The surface of the target that the binder covered was a mixture of helix and loop, where residues near the start of the chain met a stretch from its second half and the end of its tail. The target was a Mycobacteriaceae antitoxin Xre/MbcA/ParS toxin-binding domain-containing protein, possibly just one domain of it. The binder was a nanobody, with three variable loops (CDR1, CDR2 and CDR3) on a supporting framework.

Target sequence: MLGSFDEAVGPFYDADGVARRMRLTTQTVRRRAQSHRLLACPTAEGRLVFPVFQFNPDGTAVAGLEHVLTALASGTQDRWQVALWLSTPNDQFNGRTPCDALKAGASVAVQSVAEQTADRWRH

Starting nanobody: EVQLQASGGGLVQAGGSLRLSCAASRSISDFFLMGWYRQAPGKQRELVASITSGGYTKYPDSVKGRFAISRDNAENTVYLQMNSLKPEDTAVYYCNTITFEFEQFWGQGTQVTVSS

In silico complex, binder last:
Amino acid sequence: MLGSFDEAVGPFYDADGVARRMRLTTQTVRRRAQSHRLLACPTAEGRLVFPVFQFNPDGTAVAGLEHVLTALASGTQDRWQVALWLSTPNDQFNGRTPCDALKAGASVAVQSVAEQTADRWRH
Amino acid sequence: EVQLQASGGGLVQAGGSLRLSCAASRSISDFFLMGWYRQAPGKQRELVASITSGGYTKYPDSVKGRFAISRDNAENTVYLQMNSLKPEDTAVYYCNTITFEFEQFWGQGTQVTVSS
Repeated sequence: MLGSFDEAVGPFYDADGVARRMRLTTQTVRRRAQSHRLLACPTAEGRLVFPVFQFNPDGTAVAGLEHVLTALASGTQDRWQVALWLSTPNDQFNGRTPCDALKAGASVAVQSVAEQTADRWRH
Repeated sequence: EVQLQASGGGLVQAGGSLRLSCAASRSISDFFLMGWYRQAPGKQRELVASITSGGYTKYPDSVKGRFAISRDNAENTVYLQMNSLKPEDTAVYYCNTITFEFEQFWGQGTQVTVSS
């Protein structure tokens, strides 16, 4: 799993890197991952890595990310599946990734597609 | 079930070209993502090209500009055109698909060997 998707999803921060970038503790970073405010993907060794694409240049998470992560969580527990979806160009966003569409301000549209996607993943 | 059949591998001199084919047992328009991966001895499998159902492609820097993935919906086939081959491209190449239900299927590998 990790080897299949890490080239497609990366690069990544570890929890310490996110903590420094966001000016938070690592405990808070992990808590935000648990509450769908950040996307974290487990390595084979059980450590968390955080795809860089989810962050703005100022260190904040992309606006609308929490709602999209919450929607996708209803369809899968596989964080790598979520990360791949967010980073794959999508025809419904004119070839932009869902994450790039969020950065462009299309959070309602991305959330709607995420809900449809999660429904498909359940079936 | 999806069955994938990869072909087109072989021995080629550095600077040469090969075209790999991956024929699918059903319509490739129904797949979320199709791609080619490679694995060299002692290394992790890595993505070398991917293409979405809508035709959008992605490449790592190591092959960008040299490799081109394409699809033919009528033939249910995905191609990898490999140009300007280097010895470091030597690997077993696998085709892969991920359905919209996020099920993953792999083809058998095809050996590509690039001699210096």

All structures and binding effects here were computed, and would need experiments to confirm them. Residues are numbered sequentially along each chain rather than by an antibody convention. Each mutant was made from the best design so far and compared with it.

The first mutant combined I98Y and F102L in CDR3. Per the model, the pair probably impaired recognition of the target severely. The binder's I98 had rested against target F5, while F102 lay among target F5, Q81, L84 and W121. The mutant could not be placed reliably on the target. Tyrosine may have crowded one site, or leucine underfilled the other.

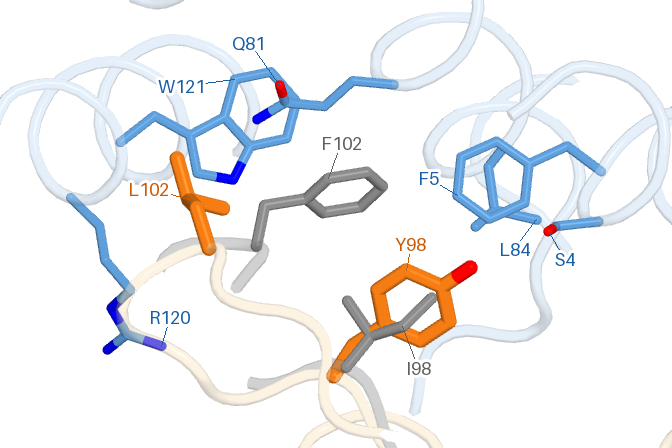
I98Y and F102L near target F5, Q81, L84 and W121, with old side chains in gray, new ones in orange and target residues in blue. The close-ups each come from a single predicted structure, whose polar contacts are dashed; the text goes by what most predictions agree on, which may be fewer bonds.

With F32L, in CDR1, predicted binding went down sharply. The phenylalanine had packed against target W85 and T88, and with leucine no dependable binding arrangement emerged. Since leucine is also hydrophobic, this single change suggested that the site needed the size or flat face of a ring.

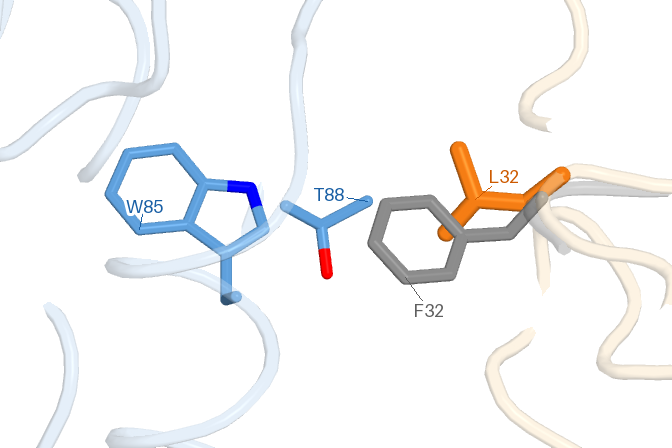
F32L beside target W85 and T88.

In a word, the prediction for F100N with F102N was worse, and by a wide margin. In CDR3, F100 had leaned on target R120 and hydrogen-bonded through its backbone to W121, beside the largely hydrophobic patch covered by F102. The mutant's position was left uncertain. Small, polar asparagines would probably cover this surface poorly, although neither change could be blamed alone.

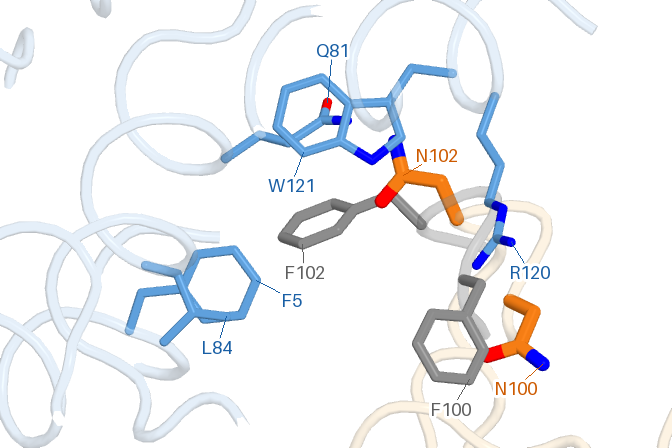
F100N and F102N with target F5, Q81, L84, R120 and W121.

Pairing L33Y with Q104I was predicted to make the nanobody bind the target far worse. L33 in CDR1 had packed against target L84, and Q104 in CDR3 had only grazed target F5. No convincing complex was found. Tyrosine may have been too bulky in place of the leucine, but the isoleucine could also have contributed.

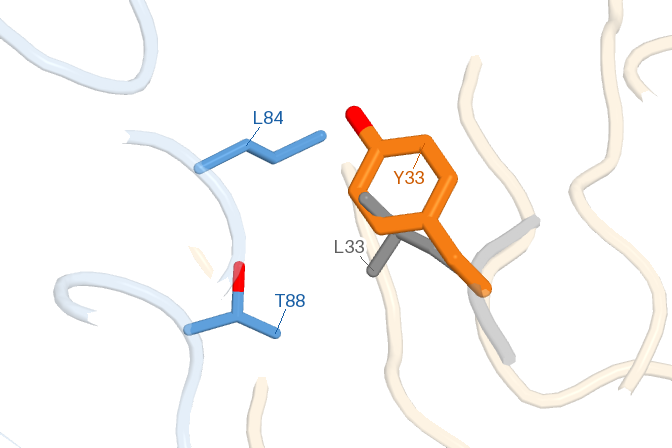
L33Y next to target L84 and T88.

The mutant carrying L33F and Y56Q was expected to show much weaker binding than the best design so far. Besides enlarging the residue facing target L84, it removed a CDR2 ring that had lain on target P89 and G95. Its placement was unresolved. Proline and glycine offer good surfaces for a ring to lie against, which flexible glutamine may have covered less well.

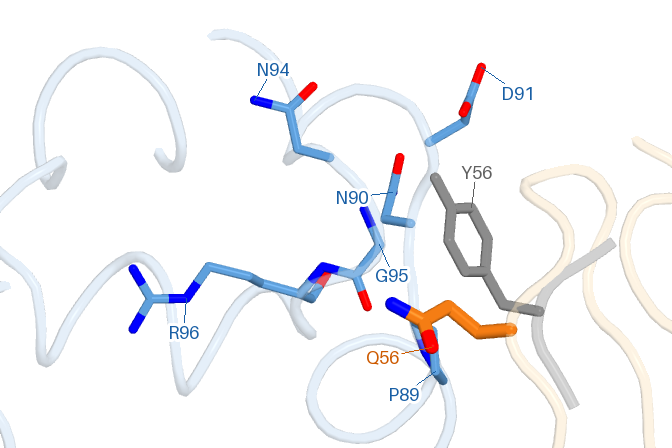
Y56Q by the target loop from P89 to R96.

With K58V and I98V, the modelled complex held together far less tightly. K58 in CDR2 had donated a hydrogen bond to the backbone of target A8, which a valine side chain cannot do. The other valine shortened the residue touching target F5. Either loss might explain why the model found no settled position.

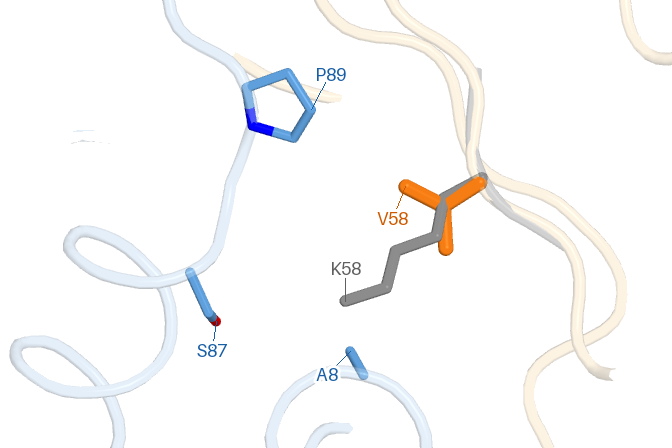
K58V near target A8, S87 and P89.

According to the model, L33Y with Q104M probably did great harm to recognition. The residues facing target L84 and F5 were again replaced, and again no trustworthy structure resulted. The same outcome with either methionine or isoleucine at 104 cast suspicion on the shared tyrosine at 33, without proving the case. The starting nanobody remained the best design so far.

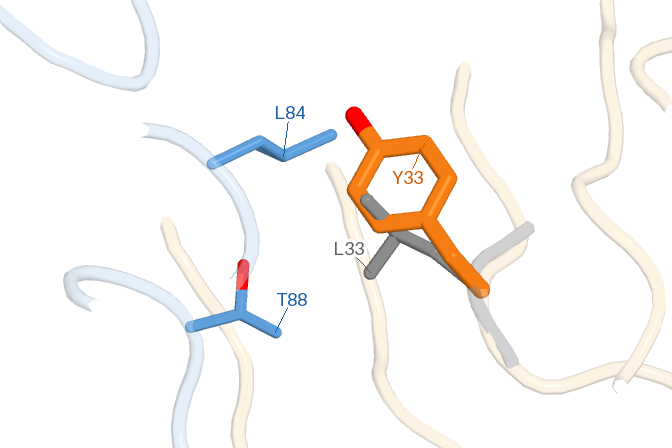
L33Y alongside target L84 and T88.

When Y56W was combined with Q104R, predicted binding went up greatly. Tryptophan kept the tyrosine's contacts with target P89 and G95, reached N94 and hydrogen-bonded to D91. Its larger ring system, with an NH to donate, plausibly suited a loop offering both a packing surface and an acidic group. Arginine packed against target F5, which glutamine had only brushed, and formed a salt bridge with E7.

Elsewhere, the binder's Y37 gained contact with target E7 and its I98 with L84, while its E46 was no longer close to the like charge of E7. Binder L33 and F100 stopped packing against target L84 and R120, respectively. This mutant could not apportion the credit, and both changes were carried forward.

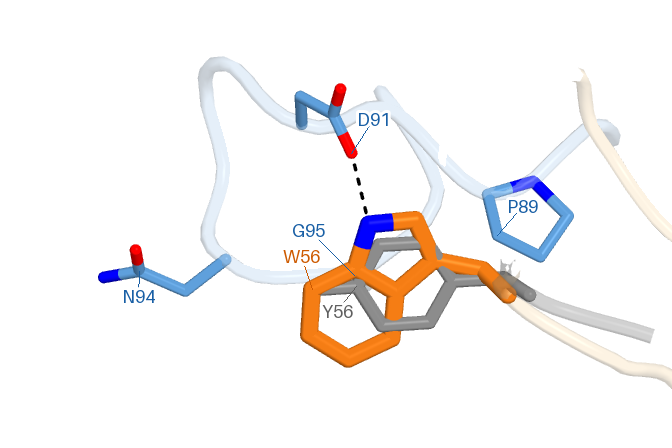
Y56W with target P89, D91, N94 and G95.

For F32Y with G54N, the computed verdict in a word was better. F32 had by then been touching target L84, W85 and T88, and tyrosine kept L84 and T88 while giving up W85. In CDR2, asparagine packed against target D91, which glycine had scarcely reached, and the binder's K58 gained contact with target P89. Keeping a ring at 32 while covering more of the target loop may have helped, though the changes were not tested separately. This mutant became the best design so far.

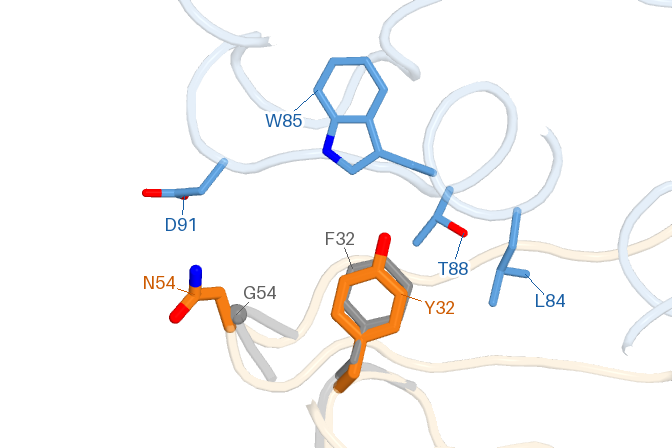
F32Y and G54N with target L84, W85, T88 and D91.

K58T was predicted to leave the nanobody a far poorer binder. The lysine had by this stage been hydrogen-bonding to the backbone of target S87 and lying against P89. With threonine, the model could not position the nanobody with any assurance. Threonine can donate a hydrogen bond, but it is uncharged and was probably too short to reach.

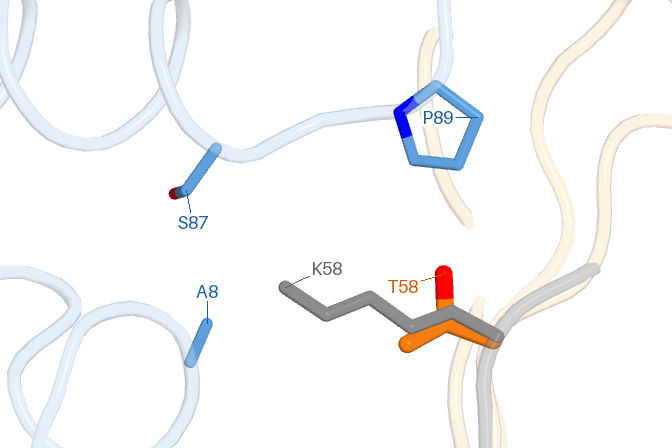
K58T near target A8, S87 and P89.

The mutant with K58R and I98L was expected to bind much more weakly than the best design so far. Arginine preserved the charge facing target S87 and P89, and leucine the hydrophobicity facing F5 and L84, yet no reliable complex emerged. Exact shape may therefore have mattered at one or both positions, since arginine has a broader tip and leucine branches differently.

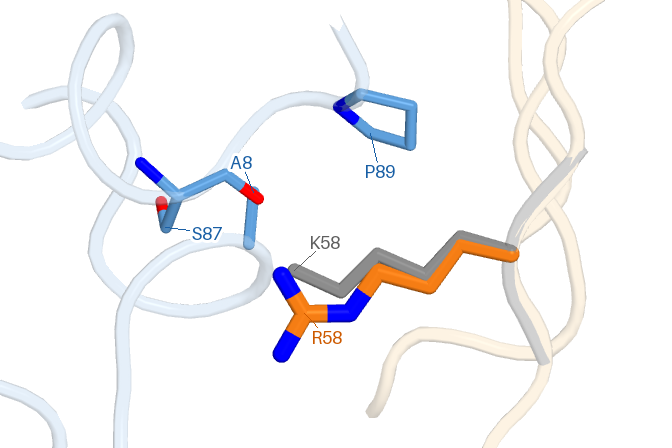
K58R beside target A8, S87 and P89.

With R104Q, which restored the original residue, the modelled complex bound more tightly. Glutamine still packed against target F5, but the arginine's salt bridge with E7 was gone. The contacts did not explain the gain, although in general a salt bridge may not repay the cost of ordering and desolvating a long charged side chain. The result suggested that Y56W had driven the earlier improvement. Q104 was carried forward, along with Y32, N54 and W56.

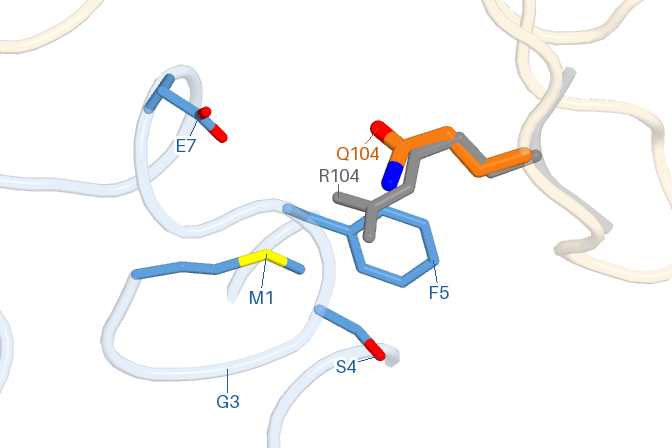
R104Q with target M1, G3, S4, F5 and E7.

In the model, K58F with F102N probably impaired recognition severely. One change removed the hydrogen bond donor for the backbone of target S87, and the other removed the ring lying among F5, Q81, L84 and W121. The binding arrangement became uncertain. Putting a nonpolar group at a polar contact and a polar group on a hydrophobic patch could each have been costly.

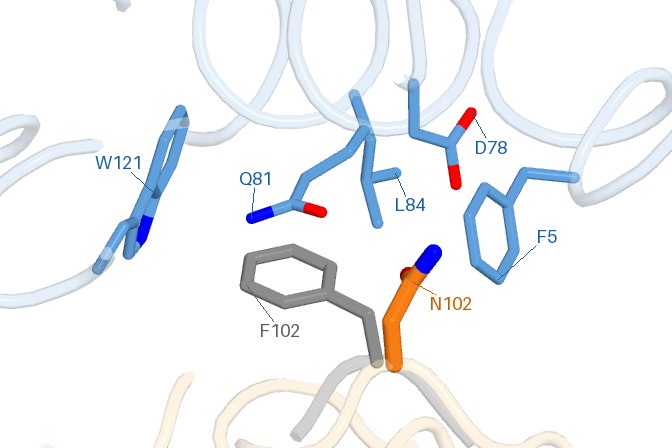
F102N among target F5, D78, Q81, L84 and W121.

With Y32N and L33I, predicted binding fell steeply. Y32 had packed against target L84 and T88, whereas L33 only skimmed them. The mutant gave no credible complex. Loss of the ring was the likelier cause, given the earlier result with F32L, but isoleucine could not be cleared.

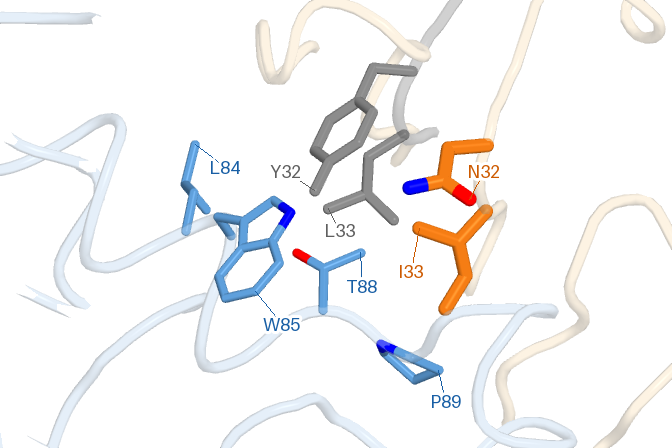
Y32N and L33I near target L84, W85, T88 and P89.

The one-word prediction for Y32D was worse, and greatly so. A short, charged side chain replaced the ring against target L84 and T88, and the nanobody's placement became doubtful. Burying aspartate beside leucine would be unfavorable, but the simplest inference covering leucine, asparagine and aspartate was that position 32 needed an aromatic ring.

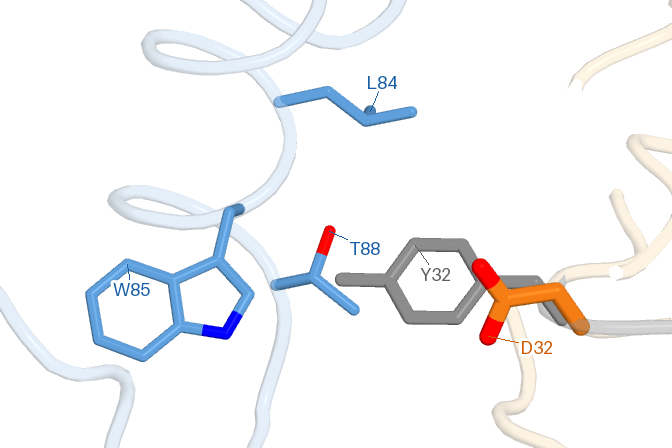
Y32D beside target L84, W85 and T88.

Together, W56H and Q104W were computed to make binding far worse. W56 had spanned target P89, D91, N94 and G95 and hydrogen-bonded to D91, while Q104 rested on target F5. The model did not settle on a structure. Histidine may have been too small to cover the loop, or tryptophan too large beside F5.

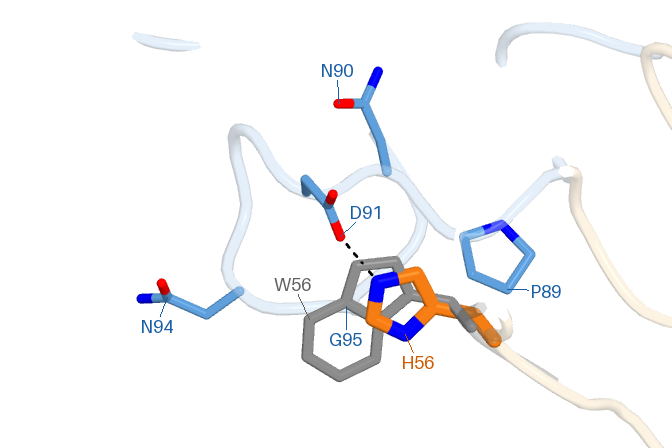
W56H by target P89, N90, D91, N94 and G95.

The mutant bearing K58V and F102L was expected to show much weaker binding than the best design so far. Valine could not supply the hydrogen bond to target S87, and leucine offered less surface to F5, Q81, L84 and W121. No dependable position was found. Because shortening residue 58 had already proved costly alone, this said little about leucine at 102.

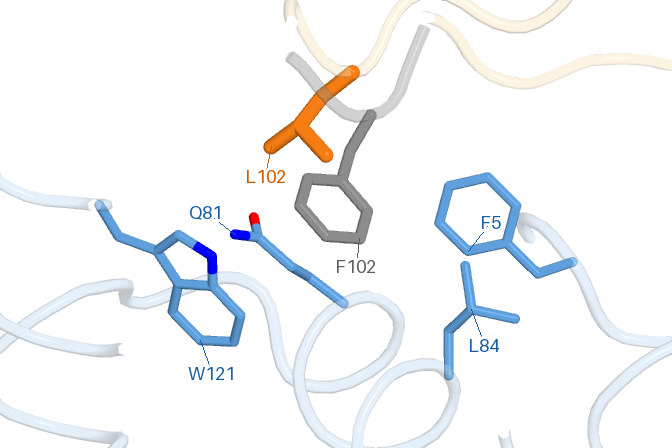
F102L among target F5, Q81, L84 and W121.

The best design overall was the one obtained with R104Q. It differed from the starting nanobody by F32Y, G54N and Y56W, and was predicted to bind far better, with a confidently modelled interface.

Final nanobody: EVQLQASGGGLVQAGGSLRLSCAASRSISDFYLMGWYRQAPGKQRELVASITSNGWTKYPDSVKGRFAISRDNAENTVYLQMNSLKPEDTAVYYCNTITFEFEQFWGQGTQVTVSS

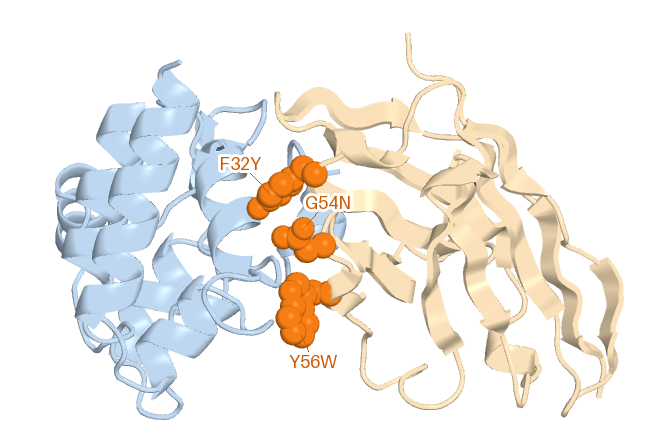
The final complex, with the target in pale blue, the binder in pale orange and the side chains that differ from the start as orange spheres.

The predictions favored a binder that covered both the target's hydrophobic patch and the neighboring loop. On the patch, they favored an aromatic ring at binder position 32 against target L84 and T88. They also retained I98 against target F5 and L84, and F102 among F5, Q81, L84 and W121, although these two were only ever changed alongside other residues.

On the loop, the predictions favored the binder's W56, whose broad ring system covered target P89, N94 and G95 and donated a hydrogen bond to D91. N54 and T52 added packing against target D91 and P89, respectively. Position 58 appeared to need lysine, long enough to lie on target P89 and reach the backbone of S87. At 104, glutamine was preferred to arginine, and in the final model target E7 was met by the framework, through packing with Y37 and a salt bridge with R45.

The predictions argued most directly against losing the ring at 32 or shortening the lysine at 58. With less certainty, because the changes came in pairs, they also discouraged rings at 33, smaller side chains at 56 and 102, and even conservative replacements at 98.